Side-chain swaps in a minibinder against a SnoaL-like domain-containing protein

A tryptophan on a β-strand was the most distinctive residue of the site on this target, a SnoaL-like domain-containing protein. Nonpolar and charged residues lay on the strands around it.

Target sequence: MPATMDATALKALLQHTYFDNVDGARAEDAVKAFTPDVHWQHTQVWAHDGHDARHTDSLHGQDALHDFLAERVKQMQVIRITHHVDEVVTDGDRGAFRARVVGPDGSSKGFVGWVELRDGLLQRYIVMPEHPGA

Starting binder, 72 residues: QESFFLSFARSMVYQRKNYKFSFSASMIKFLLKKMKDEEDKEEFIEIIKKGIEEDDDDDDDDDEEILAVLGQ

Predicted complex (target, then binder):
């Protein structure tokens, strides 16, 4: 990996280290994308099983994130949703990205994220649903 | 199709209004610095300004710093 986190490297961190492991129900590997002291915030993009898509989770620390993901990835494996990073911009210690959640019927919902990096890992991670406007 | 930056701006404004989200002057400055299209920059600025105006019940001190970053 290059010493500087460029857009390609950040996209790989998000897509391969984090989302591919989330999608594969490997919570212990997914958390390796983050620092031990991560601040992780997620507004739910996909409404399923009666859950409101407006729900926001705010977690601090890698252990809390692992426990949260371990519960969530089991359900996502059954539903078969996947995450796809489309665009990333970065200045090396922070970045923004655009991504999609894709369901088994091919439908998709967009989301955007803000990240801050320490030592090549995500220290702050904020995801919100993409809003088309109006 | 709307550009990434304009979509990001609308998403942040919506999230702020509906989900107790707070965007910072640092985030706005970063996004503006990455934008290359001057027409998109002008629209981005307008989206953020209107978002702050429409939510003026907010006692967020960052609003003053954000407006300074926007060149108000």
């Amino acid at each position: 990996m290059p010493a500087t986190m460029d857009a390609t490297a950040l996209k790989a961190l998000l897509q391969h280290t984090y989302f591919d492991n989330v999608d594969g129900a490997r919570a212990e590997d997914a958390v390796k994308a983050f620092t031990p002291d991560v601040h992780w915030q997620h507004t739910q993009v996909w409404a399923h099983d009666g859950h409101d898509a407006r729900h926001t989770d705010s977690l601090h620390g890698q252990d809390a994130l692992h426990d949260f993901l371990a519960e969530r990835v089991k359900q996502m494996q059954v539903i078969r949703i996947t995450h796809h990073v489309d665009e990333v911009v970065t200045d090396g210690d922070r970045g923004a990205f655009r991504a999609r959640v894709v369901g088994p019927d091919g439908s998709s919902k967009g989301f955007v994220g803000w990240v801050e990096l320490r030592d090549g890992l995500l220290q702050r991670y904020i995801v919100m649903p993409e809003h088309p406007g109006a | 199709q709307e550009s990434f930056f304009l979509s990001f701006a609308r998403s942040m404004v919506y999230q702020r209004k509906n989900y107790k989200f707070s965007f910072s002057a640092s985030m706005i400055k970063f996004l503006l610095k990455k934008m290359k299209d001057e027409e998109d920059k002008e629209e981005f600025i307008e989206i953020i300004k209107k978002g702050i105006e429409e939510d003026d019940d907010d006692d967020d001190d960052d609003d003053e710093e954000i407006l300074a970053v926007l060149g108000q």

Binder helix 1 ran across target A96, V112 and M128, while helix 2 covered target V89, R94 and the tryptophan, W114. Binding was never measured; every structure and outcome here was computed. Below, target residues are labelled as such, and all others belong to the binder.

1. Against the running best, still the starting design, F4N with Y14H and Q15V lost heavily on predicted binding. In helix 1, F4 had covered a patch including target V89, A96 and F97, Y14 had touched target H131, and Q15 had hydrogen-bonded to target T43. The mutant could not be placed reliably, so the loss of nonpolar surface at position 4 was only one possible cause.

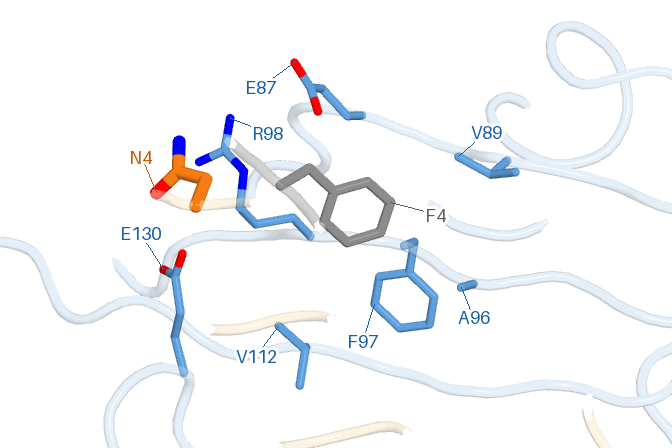
F4N near target V89, A96 and F97, with the old side chain gray, the new one orange and target residues blue. Each close-up shows one of several predicted models, with close polar atoms joined by dashes; the text counts only contacts that most of the models share.

2. For the F8G and K34R variant, the computed strength of binding shrank sharply. F8 had rested against target A96, V112 and G113, and K34 had hydrogen-bonded to the target T90 backbone. No dependable complex emerged. Glycine leaves a cavity and destabilizes helices, making it the likelier culprit.

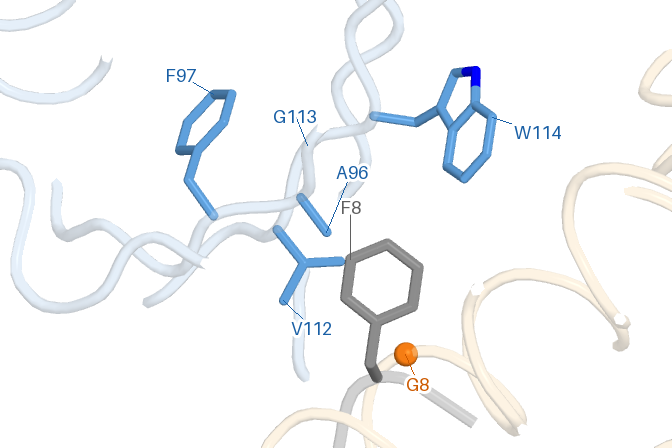
F8G near target A96, V112 and G113.

3. The F4L, Q15E and S26E mutant was predicted to bind more avidly than the running best. L4 kept contact with target E87, F97 and R98, while E15 hydrogen-bonded to target H131 instead of target T43. In helix 2, E26 turned a hydrogen bond with target R94 into a salt bridge, plausibly outweighing repulsion from nearby target E116. All three swaps were carried forward, their contributions unseparated.

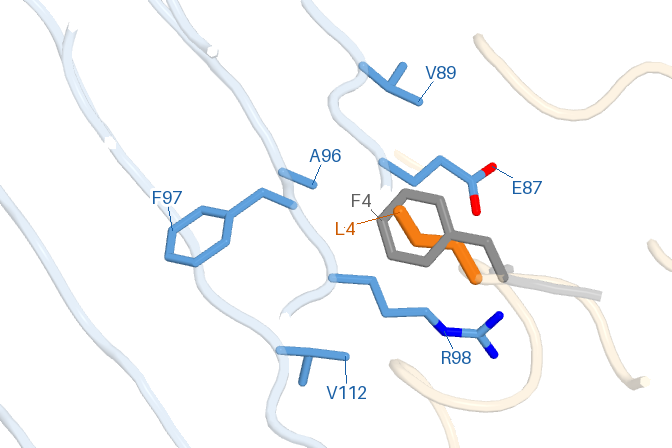
F4L beside target E87, F97 and R98.

4. Swapped into the running best, F8M and M27I did not appreciably alter modelled binding. M8 still touched target V112 and G113 but no longer target A96 or W114, while I27 preserved the helix 2 contact with target W114. These nonpolar replacements appeared adequate, but neither was kept.

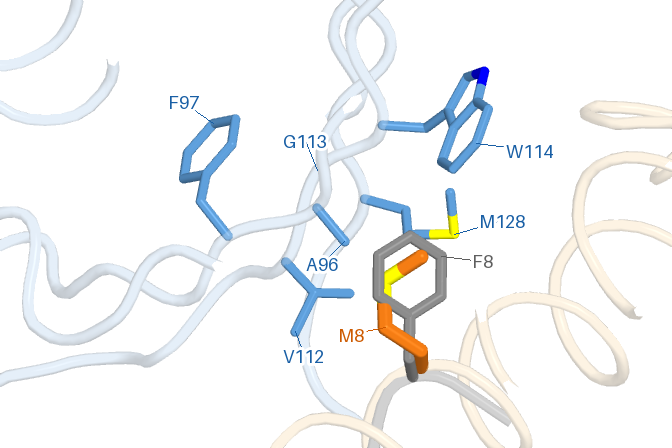
F8M near target V112, G113 and W114.

5. Against the running best, S7E with F8L roughly tied on predicted binding. E7 replaced a hydrogen bond to target E130 with a like-charge pairing, and L8 reached only target V112. A new hydrogen bond from K20 to target T56 may have compensated. The running best stood.

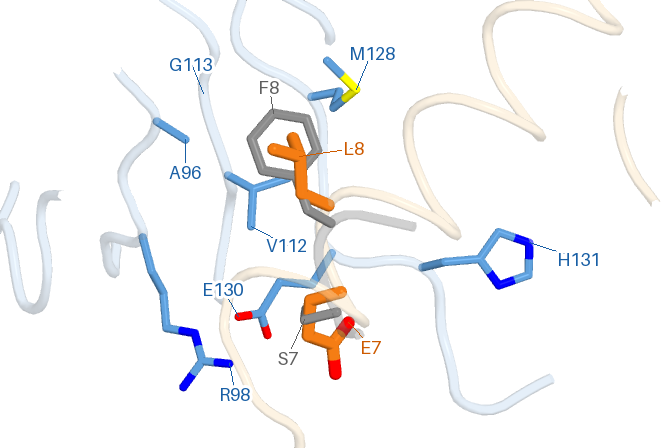
F8L and S7E near target V112 and E130.

6. For the Y14Q, M27F and F30S variant, expected binding strength fell steeply. F30 had spanned target V89, T90, D91, R94, G95 and W114, whereas S30 touched only target D91. F27 spread onto part of that surface, and Q14 still met target H131. The new ring at position 27 apparently could not replace the one removed from position 30.

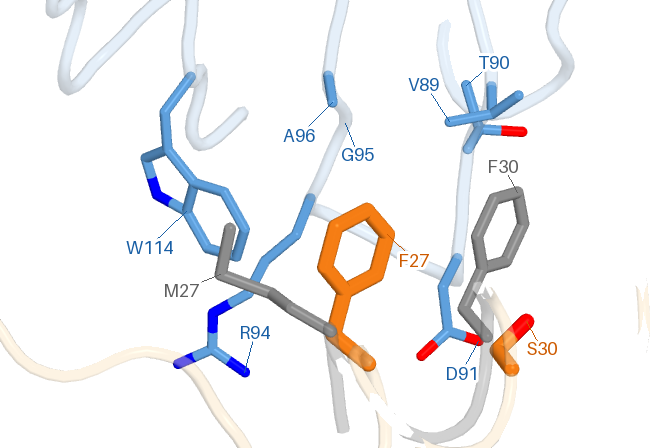
F30S and M27F near target D91, R94 and W114, with the old binder overlaid on the new pose.

7. The S7K, Y19Q and K33Y mutant was expected to bind less avidly than the running best. K7 gained a salt bridge to target E130, but Y33 surrendered one to target D91, and Q19 lost the tyrosine's hydrogen bond and packing with target R54. The losses seemed to outweigh the new charge pair.

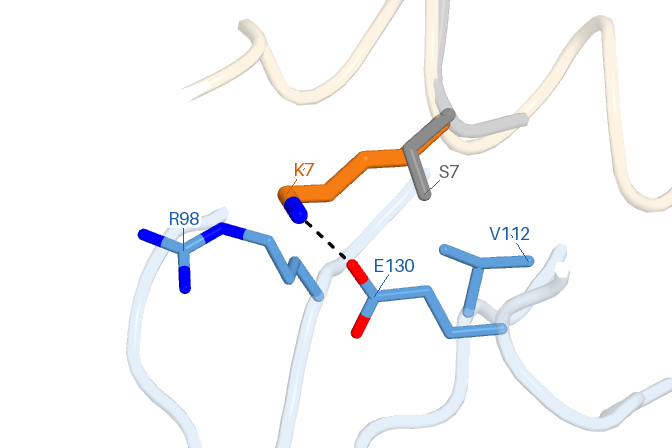
S7K beside target R98 and E130.

8. Introduced into the running best, E15L, Y19N and F21I left computed binding about the same and were not retained. L15 traded its hydrogen bond for packing against target T43 and P132, and N19 bonded to the target R54 backbone. In the loop, I21 met target T56 instead of target I126 and M128, suggesting that the ring there was dispensable.

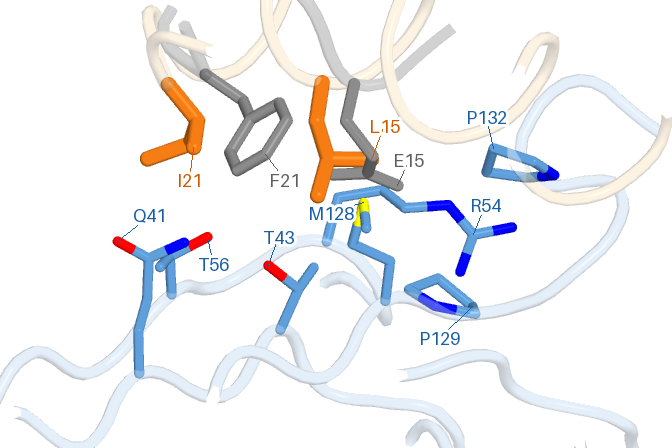
E15L and F21I near target T43, T56 and M128.

9. Against the running best, E26S with M27Q lost by a wide margin on modelled binding. S26 gave up the salt bridge to target R94, Q27 set a polar amide against target W114, and the binder shifted. Since the starting design had also carried S26, the glutamine probably shared the blame.

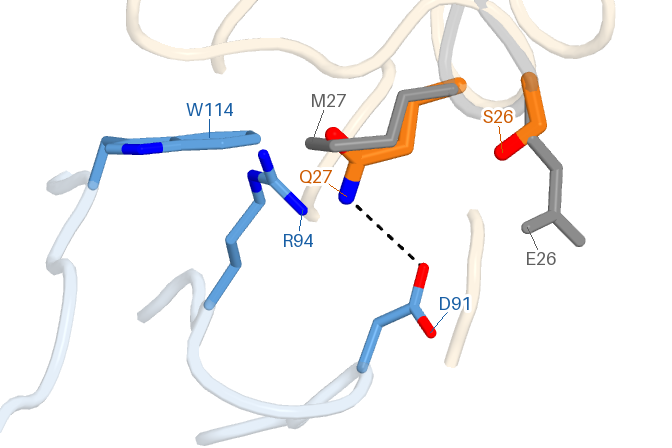
E26S and M27Q near target R94 and W114, with the old binder overlaid on the new pose.

10. For the F5L and K34I variant, the predicted strength of binding shrank. L5 only grazed target V89, which the larger phenylalanine had rested against. I34 lay against target V89 and D91, but its hydrocarbon side chain could not hydrogen-bond to the target T90 backbone. Either loss could have been responsible.

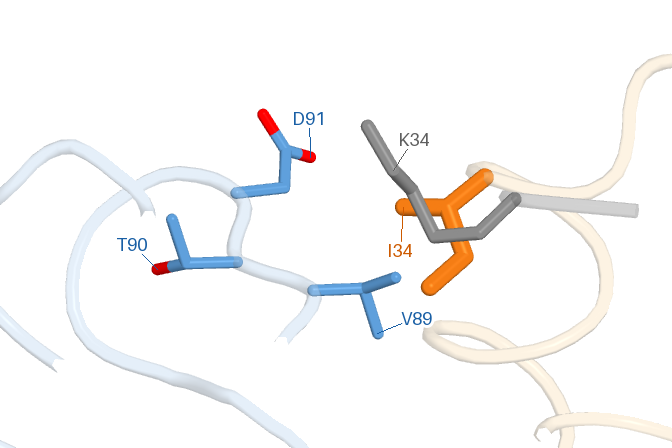
K34I beside target V89, T90 and D91.

11. The F5R and Y14Q mutant was predicted to hold the target less tightly than the running best. R5 scarcely reached target V89, a nonpolar residue ill suited to a charged partner. Q14 stayed against target H131, though without an aromatic face. K34 also lost its hydrogen bond to target T90, which may have added to the cost.

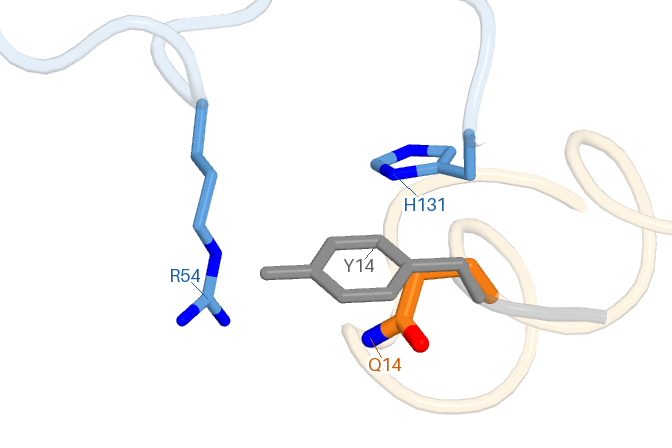
Y14Q near target R54 and H131.

12. Swapped into the running best, S7K, Y14E and F30Q severely impaired computed binding. The mutant's position was too uncertain for new contacts to be read. The swaps removed the serine bonded to target E130, the ring against target H131 and the broad contact of F30, whose replacement by a polar residue was again a plausible cause.

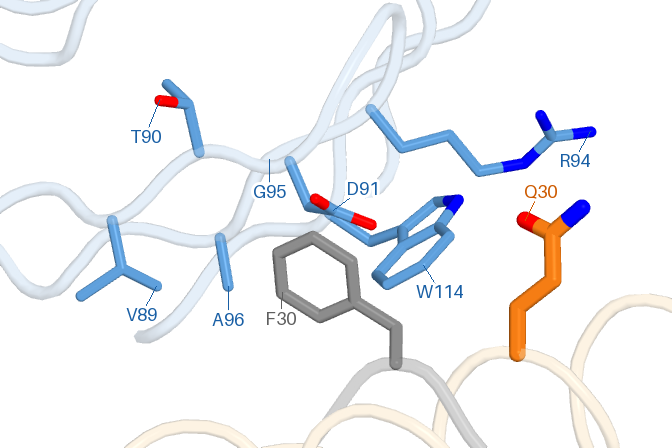
F30Q near target V89, R94 and W114.

13. Against the running best, F8M with S11Y and F30H fell far behind on predicted binding. M8 touched target V112 and W114, Y11 hydrogen-bonded to target T43, and H30 bonded to target D91 and R94. However, H30 lost most of the phenylalanine's packing, and M12 and E15 left target M128, perhaps displaced by the bulky Y11. New hydrogen bonds apparently did not repay the lost burial.

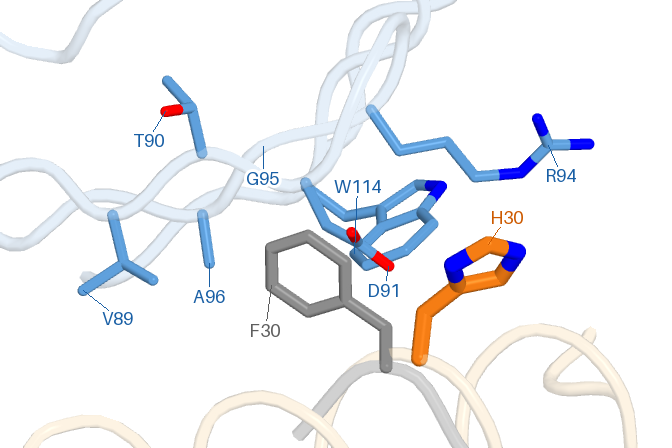
F30H beside target D91, R94 and W114.

14. For the Q1A and F21Q variant, the modelled strength of binding grew. In the loop, Q21 exchanged packing against target I126 and M128 for a hydrogen bond to target Q41, a natural partner for another amide. Q1 had only brushed target R98, and A1 made no lasting contact, so the loop swap seemed the likelier contributor. E26 also gained contact with target W114. Both swaps joined the running best.

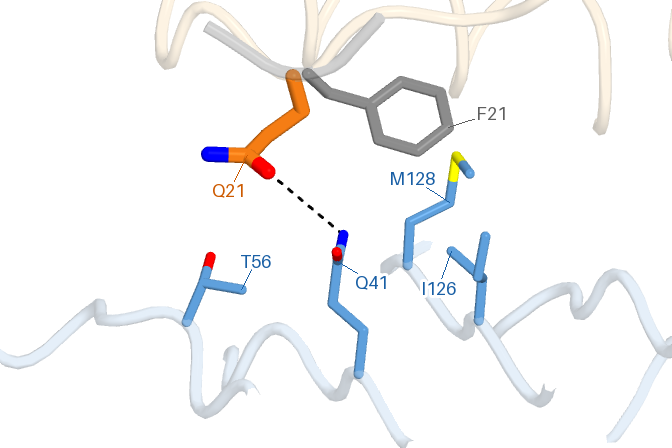
F21Q near target Q41, I126 and M128.

15. The S24V and M27L mutant was expected to bind less avidly than the running best. Loop position 24 had no stable target contact before or after. L27 still touched target W114, but F8 no longer did. Leucine's shape may have disturbed packing around the tryptophan, or valine may have strained the loop.

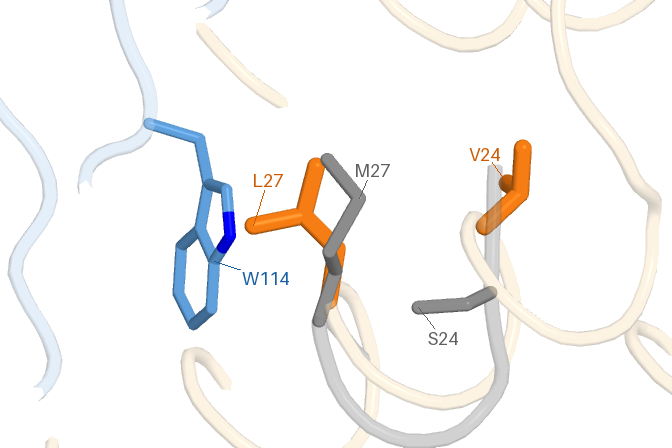
M27L and S24V shown with target W114.

16. Placed in the running best, F5M, E15L and Q21I greatly weakened predicted binding. L15 remained against target M128 but lost the hydrogen bond to target H131, I21 lost the one to target Q41, and M5 relinquished an already faint contact with target V89. Because L15 and I21 had been tolerated in mutant 8, the missing bonds were probably only part of the explanation.

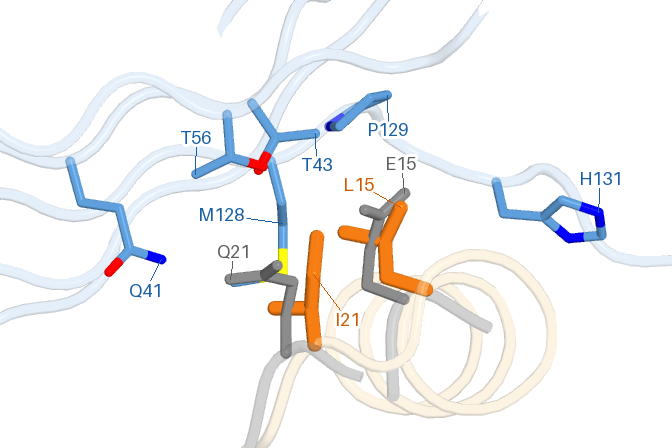
E15L and Q21I near target Q41, M128 and H131.

17. Against the running best, F5I with M27L lost heavily on computed binding. I5 made no lasting contact, and L27 stayed against target W114. Elsewhere, the hydrogen bonds from Q21 to target Q41 and from R10 to the target A134 backbone disappeared. Contacts at the swapped positions did not explain so large a drop.

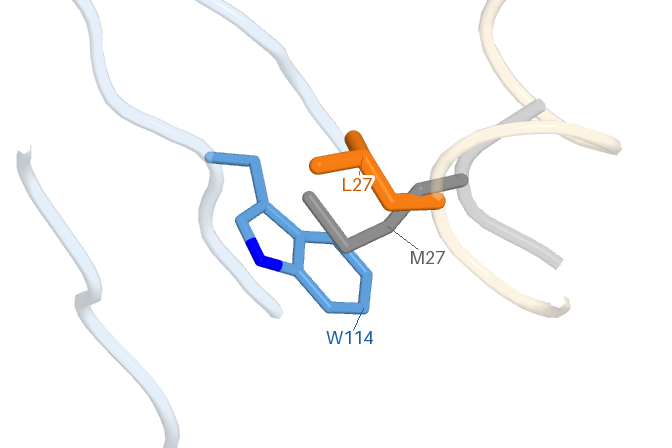
M27L beside target W114.

The overall best was mutant 14, which carried Q1A, F4L, Q15E, F21Q and S26E. It was predicted to bind far better than the starting design, with a confidently modelled interface.

Final binder: AESLFLSFARSMVYERKNYKQSFSAEMIKFLLKKMKDEEDKEEFIEIIKKGIEEDDDDDDDDDEEILAVLGQ

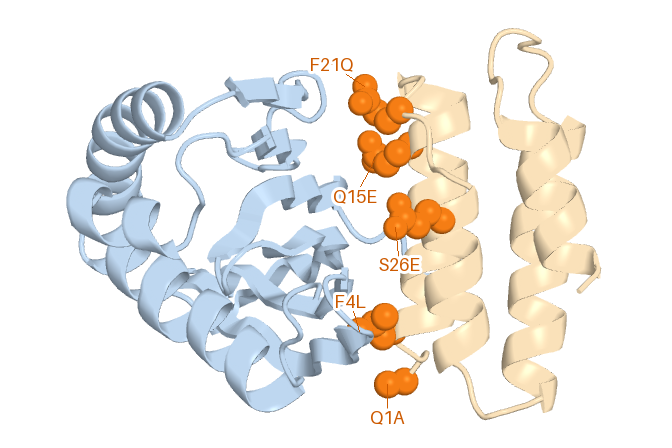
The final complex, with the target pale blue, the binder pale orange and side chains that differ from the start as orange spheres.

The predictions favored a nonpolar core on the target's strands: F30 reaching from target V89 to target W114, M27 against that tryptophan, F8 over target V112, M12 on target M128 and L4 by target F97. Methionine or leucine appeared tolerable at position 8, as did isoleucine at 27. Around this core they favored matched polar partners: E26 with target R94, K33 with target D91, K34 with the target T90 backbone, E15 with target H131 and Q21 with target Q41.

What to avoid was less certain, because swaps always came in groups. The predictions disfavored mutants with a polar residue at 30, glycine at 8, or leucine, glutamine or phenylalanine at 27. They also disfavored every mutant that replaced F5 or Y14, which argued for keeping both rings despite their modest contacts.